The site considered here, on the cell division protein ZapC, poses a mixed chemical problem. Strands bearing hydrophobic side chains lie among charged and polar groups, so a binder has to cover greasy surface while making up for the water it strips from the polar atoms nearby.

The target sequence: MKMAFRPTDSWRWYFDNEYDSLMLEISSEMLFRCNYASKILIPDVFDEFSFSVDDATAYYQFYNSCQSLVLTDSQKIELSINAIVAANFLKPQMPKSWYFSQQPMFFQPKVADVVSVNMQETGQKVCLLVVEAGENASLCIIAQPTFIAMNKTFYFSEAIKVMNDRLALVNSLAKTENSAVSENEQLALKAIS

The starting design, a 63-residue minibinder: MKKKEFSDETVETLGELVRDEYPDISDEELEKFKKAAKKYNKKPFPFGKRDIVEMYEEFKKSQ

Co-folded model of the target and the binder:
């Protein structure tokens, strides 16, 4: 991780009316503009507030999970900050699972899992980062560069809520919780946790 | 507006961000960018991919 992007007690969130965006100030000279439209953010973002210890913990958790992704370090940093925003500051999202094929195996997602979905129309795999894990559906963000599918643009870091039965753990897992976890899945889970 | 240059630390960080987006950039070109970036008048700078690409492309047009 680049030294400038290690959290300090000076990091703070604020909403910028000129950008119409939630900002993360990292120094007096640099800030990050979060990717989410103001209309999908909870009202609490319009107050200035600290980058908390919980935010820093989540930041490192997401950043470490991003190490398996084919992204630059700058993109991993960007994705990790947007993941915090998606986890904590979005209005409730409705599942969009009809875009994606059901997976042959079930697993219970965890926050910061790197997962994939298959586009129903094309079979194309899409990488996602889990930012909030629910019992039946999980909030994810798109963990790959912006792409077009089904006449729709899917943006890097865009939030999408997905039913858990559409998700596959990255590294091609073979076993379910009801029988046995595959050898590759067990190794991947140990490396991530 | 008063001239206020970026710190050397910020300029180095901007250079690292540009190298991530333009991995084939020469060291000579990167140093030219850093010198121009030091005088950039937009502070604080938003450092998303869109913002870095815009800054670098503006620099390229000014050369």
């Amino acid at each position: 991780m680049k030294m400038a992007f290690r959290p300090t007690d000076s990091w703070r969130w604020y909403f910028d009316n000129e950008y119409d965006s939630l900002m993360l100030e990292i120094s007096s000279e640099m800030l990050f503009r979060c990717n989410y439209a103001s209309k999908i953010l909870i009202p609490d973002v319009f107050d200035e507030f600290s980058f908390s210890v919980d935010d820093a913990t989540a930041y490192y958790q997401f950043y470490n999970s991003c190490q398996s992704l084919v992204l630059t370090d700058s993109q991993k940093i960007e994705l990790s900050i947007n993941a915090i925003v998606a986890a904590n500051f979005l209005k409730p999202q409705m599942p969009k699972s009809w875009y994606f094929s059901q997976q042959p195996m079930f697993f219970q997602p965890k926050v910061a899992d790197v997962v994939s979905v298959n586009m129903q129309e094309t079979g194309q795999k899409v990488c996602l980062l889990v930012v909030e894990a629910g019992e039946n559906a999980s909030l994810c963000i798109i963990a790959q560069p912006t792409f077009i599918a089904m006449n729709k643009t899917f943006y890097f870091s865009e939030a999408i809520k997905v039913m858990n039965d559409r998700l596959a753990l990255v590294n091609s897992l073979a076993k379910t919780e009801n029988s046995a976890v595959s050898e590759n899945e067990q190794l991947a889970l140990k490396a991530i946790s | 507006m008063k001239k206020k240059e970026f710190s050397d630390e910020t300029v180095e960080t901007l250079g690292e961000l540009v190298r991530d987006e333009y991995p084939d950039i020469s060291d000579e070109e990167l140093e030219k960018f850093k010198k121009a970036a030091k005088k950039y008048n937009k502070k604080p700078f938003p450092f998303g991919k869109r913002d870095i690409v815009e800054m670098y492309e503006e620099f390229k047009k000014s050369q």

All structures and outcomes here are computed predictions, and none has been tested in the lab.

At the start, the binder's first helix lies against ZapC's A4, F5 and M30, while its short strand, F45 to F47, forms backbone hydrogen bonds with ZapC's E29 and L31. Each candidate is made from the best design so far, called the parent.

## Candidate 1: T13->R

T13->R, in the first helix, brings a large predicted loss. Threonine rests against ZapC's A4, F5 and M30, whereas arginine keeps only M30, and the binder's L17 also loses touch with ZapC's F5. A long, charged side chain probably fits this nonpolar patch poorly.

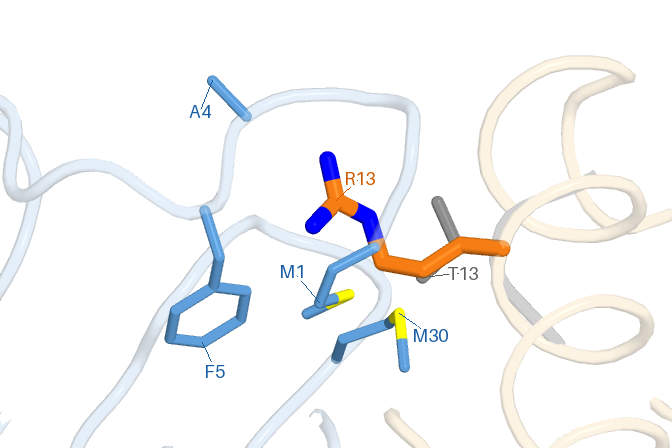
T13->R, with the old side chain in gray, the new one in orange, and ZapC's M1, A4, F5 and M30 in blue. Only one of the repeated predictions is pictured each time, with dashes for its possible hydrogen bonds; a bond that most other predictions lack is treated as absent in the text.

## Candidate 2: P46->I

With P46->I, in the strand, computed binding goes up. Proline touches only ZapC's Y19, while isoleucine also reaches M23 and L31. Beta-branched residues suit strands, so backbone preference may add to the better hydrophobic coverage. This candidate becomes the parent.

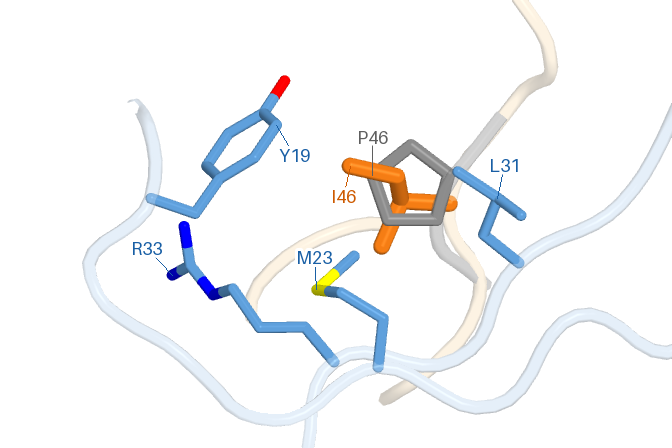
P46->I beside ZapC's Y19, M23, L31 and R33.

## Candidate 3: D51->W

D51->W, in the third helix, is expected to hurt. Aspartate forms a salt bridge with ZapC's R33, and tryptophan gives this up without finding a lasting contact of its own.

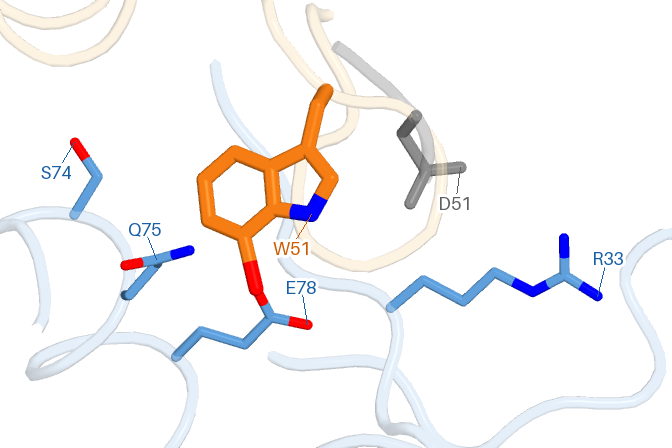
D51->W with ZapC's R33, S74, Q75 and E78.

## Candidate 4: S7->E

The loop edit S7->E leaves computed binding about level. The backbone hydrogen bond to ZapC's E29 survives, but serine's side-chain bond gives way to packing between like charges. The added contact may offset the repulsion. The parent keeps S7.

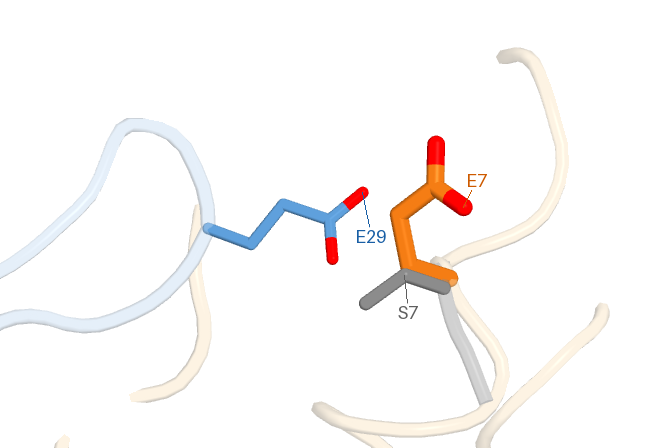
S7->E next to ZapC's E29.

## Candidate 5: F47->K and K49->R

Together, F47->K and K49->R are predicted to destabilize the complex. The strand's F47 nestles among ZapC's F5, I26, M30, L31, F32 and I81. Lysine retains only the packing against F32, though it bonds to ZapC's S74 and E78. In the following loop, R49 loses the backbone hydrogen bond to that same E78. Lost hydrophobic burial is a likely cause, but the edits are not separated.

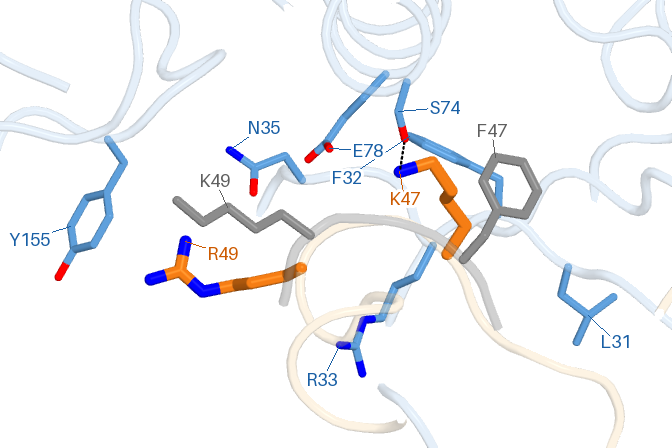
F47->K and K49->R among ZapC's L31, F32, R33, S74 and E78.

## Candidate 6: G48->M

Computed binding goes down with G48->M, just past the strand. Glycine only grazes ZapC's F32 and E78. Methionine packs against both, but the binder's D20 loses some contact with ZapC's S74. Making room for a side chain here may disturb the fit elsewhere.

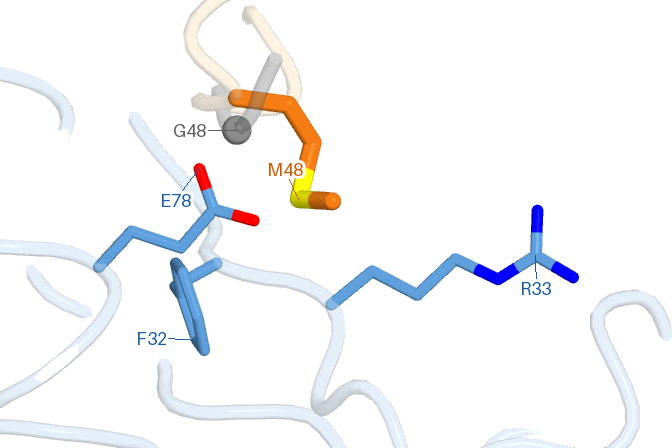
G48->M near ZapC's F32, R33 and E78.

## Candidate 7: G48->R

G48->R is expected to hurt badly. Arginine makes a new hydrogen bond to ZapC's N35 but presses its positive charge against the target's R33, and the binder's F47 loses contact with ZapC's I26. This loop may need glycine's small size or flexibility, with repulsion adding to the cost.

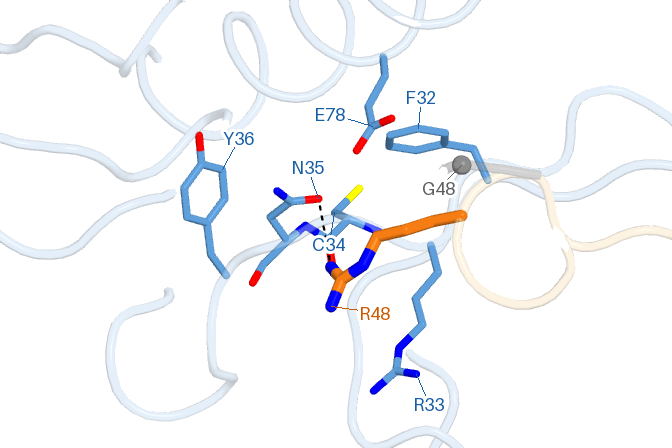
G48->R with ZapC's F32, R33, N35 and E78.

## Candidate 8: T13->S

T13->S makes little predicted difference and is not kept. Serine, a methyl group smaller, lets go of ZapC's A4 but still meets F5 and M30, which appears to be enough.

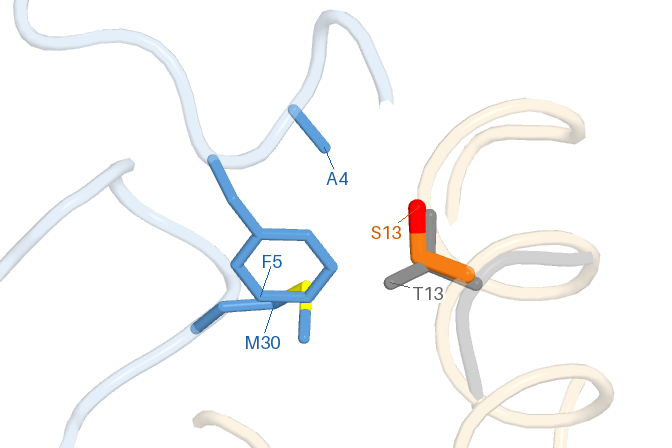
T13->S against ZapC's A4, F5 and M30.

## Candidate 9: T10->K and I46->V

Pairing T10->K with I46->V gives a large predicted loss. In the parent, T10 in the first helix hydrogen-bonds to ZapC's E29 and touches M30, while I46 covers ZapC's Y19, M23 and L31. The edited binder cannot be placed reliably, so contacts cannot show which edit is responsible.

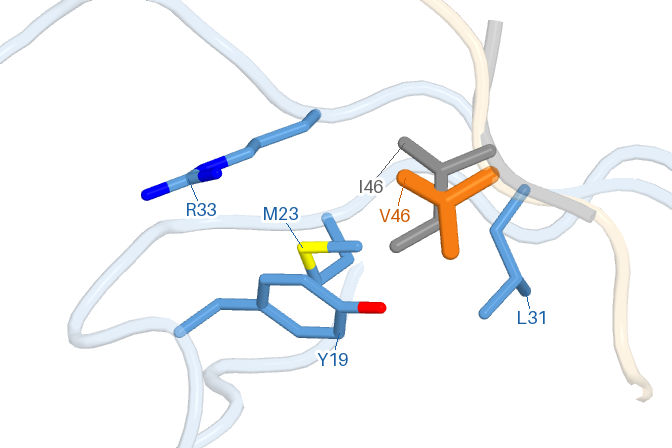
I46->V with ZapC's Y19, M23, L31 and R33.

## Candidate 10: D20->S

Computed binding holds steady with D20->S, in the first helix. Aspartate has a salt bridge to ZapC's K2 and hydrogen bonds to S74, while serine merely brushes the target's T72 and S74. Those polar bonds may be worth little more than the bonds to water they replace. The parent stays.

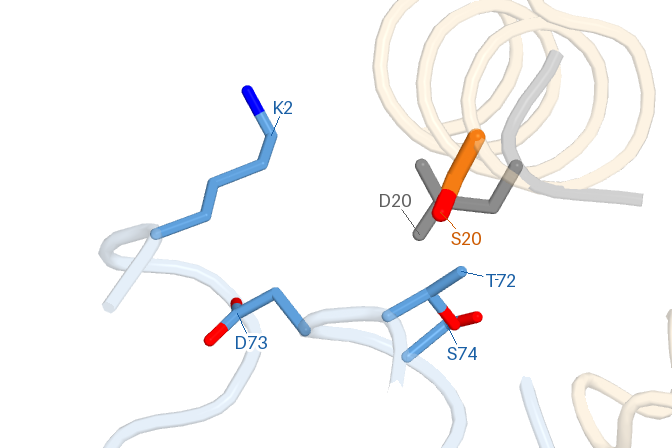
D20->S near ZapC's K2, T72, D73 and S74.

## Candidate 11: F47->G and G48->V

F47->G with G48->V is predicted to destabilize the complex severely. G47 keeps the backbone bond to ZapC's L31, but all of the ring's packing disappears, and V48 offers only contact with ZapC's F32. The emptied hydrophobic patch and the loss of glycine at 48 could both contribute.

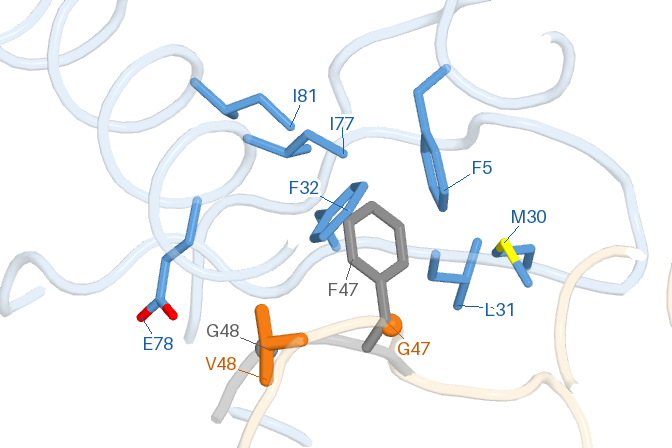
F47->G and G48->V among ZapC's F5, M30, L31, F32 and I81.

## Candidate 12: T13->I and K49->T

The combination of T13->I and K49->T is predicted to be roughly neutral. Isoleucine covers ZapC's A4, F5 and M30 as threonine does. T49 adds a side-chain hydrogen bond to ZapC's E78, with no evident net benefit. Neither edit carries forward.

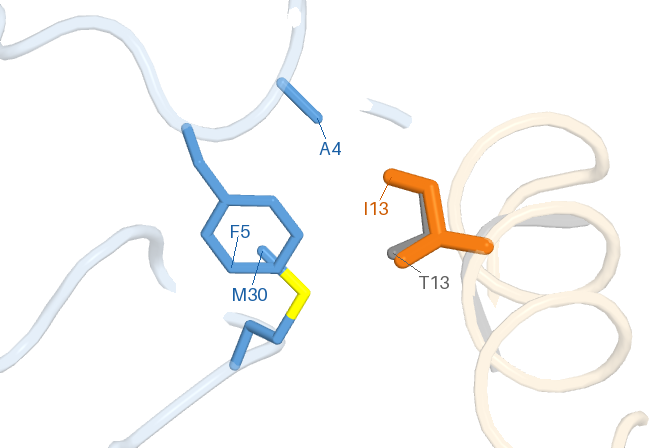
T13->I beside ZapC's A4, F5 and M30.

## Candidate 13: T13->I

On its own, T13->I also leaves computed binding essentially unchanged, and the parent stands. Isoleucine meets the same ZapC residues as threonine, so extra hydrophobicity seems to buy nothing here. Comparison with the previous candidate suggests that K49->T is near neutral too.

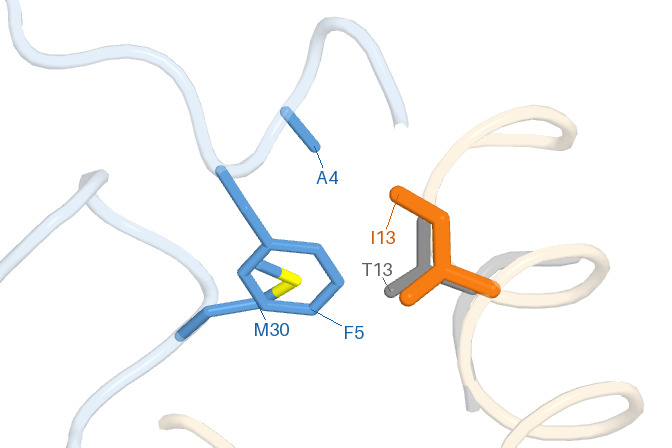
T13->I facing ZapC's A4, F5 and M30.

## Candidate 14: F47->N and R50->I

Computed binding goes down sharply with F47->N and R50->I. Neither new residue holds a steady contact, the binder shifts, and its F45 loses the backbone bond to ZapC's E29. Removing R50 takes a like charge away from ZapC's R33, but any relief is probably outweighed by losing the buried ring.

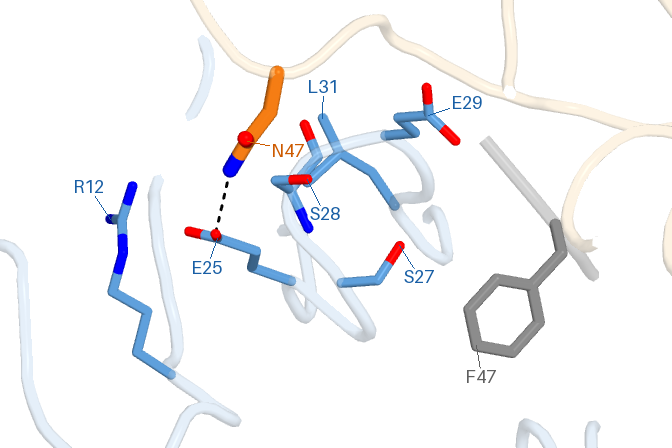
F47->N, with the old binder laid onto the new pose, near ZapC's E25, S27, S28, E29 and L31.

## Candidate 15: I46->V

Alone, I46->V is a predicted gain and gives a new parent. Valine touches ZapC's Y19, M23 and L31 just as isoleucine does. Next door, the binder's F47 sheds some packing but gains a backbone bond to ZapC's R33, so the smaller residue may let the strands pair further. This points to T10->K, alone or in combination, as the trouble in candidate 9.

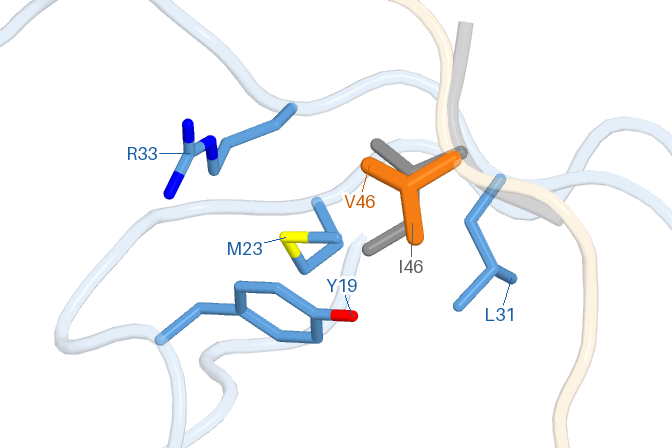
I46->V against ZapC's Y19, M23, L31 and R33.

## Candidate 16: P44->S and M55->L

P44->S and M55->L together are expected to help, and both enter the parent. In the loop before the strand, serine touches ZapC's E29 and L31 as proline does. Position 55, in the third helix, has no lasting target contact before or after. The binder's T10 and F47 regain contact with ZapC's M30 and I26, respectively, hinting at better seating that cannot be credited to either edit alone.

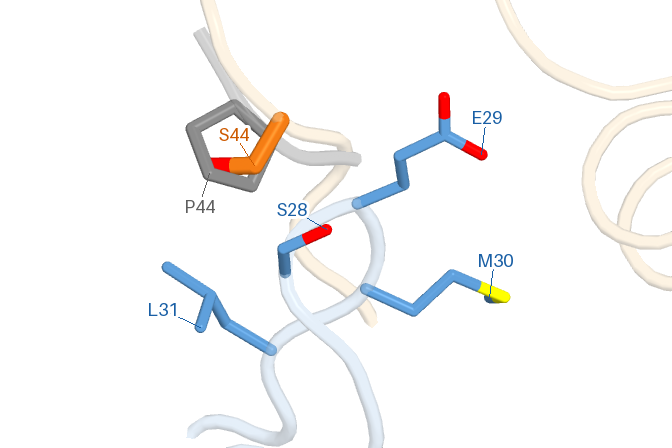
P44->S alongside ZapC's S28, E29, M30 and L31.

## Candidate 17: S44->V and G48->E

S44->V plus G48->E produces a large predicted loss. V44 forms backbone bonds with ZapC's E29 and L31, and E48 makes a salt bridge with ZapC's R33. However, the binder shifts, and its first helix gives up packing against the target's K2, A4 and F5. Attractive local bonds apparently come at the expense of the wider fit.

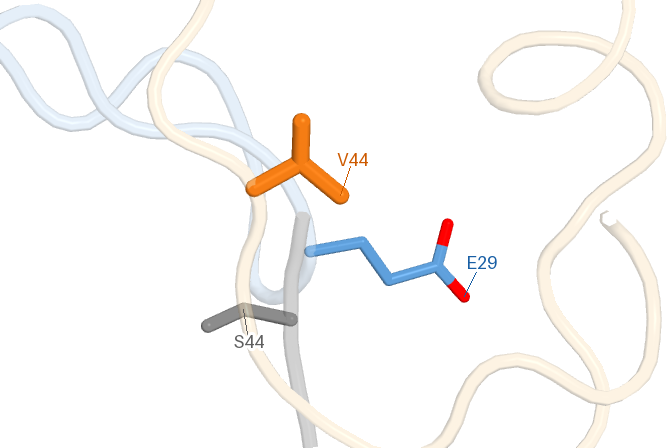
S44->V, with the old binder laid onto the new pose, beside ZapC's E29.

## What ZapC wants from a binder

The best design is candidate 16, which carries P44->S, P46->V and M55->L relative to the start. It shows a large predicted gain overall, and its interface is modelled with confidence.

Its sequence: MKKKEFSDETVETLGELVRDEYPDISDEELEKFKKAAKKYNKKSFVFGKRDIVELYEEFKKSQ

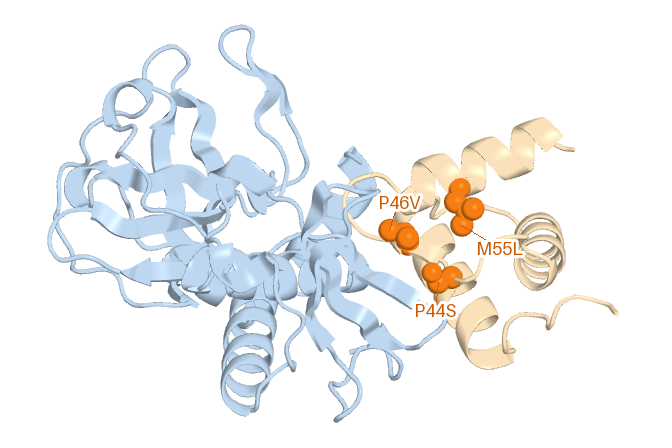
The final complex, with ZapC in pale blue, the binder in pale orange, and the side chains that differ from the start as orange spheres.

The predictions favor a short binder strand that pairs its backbone with ZapC's E29, L31 and R33. Position 46 does best with a compact, beta-branched hydrophobe: valine, then isoleucine, ahead of proline. F47 appears to be the anchor among ZapC's F5, I26, M30, L31 and F32. Every candidate replacing it is a predicted loss, although each carries a second edit. Around the strand, the predictions favor glycine at 48, aspartate at 51 facing ZapC's R33, and S44 together with L55.

In the first helix, position 13 accepts the uncharged threonine, serine or isoleucine, and T10 seems worth keeping. Binder positions 7, 20 and 49 each tolerate a substitution. The predictions argue against long positive side chains at 10 or 13, polar or tiny residues at 47, and added bulk at 48, even when it offers a new hydrogen bond or salt bridge.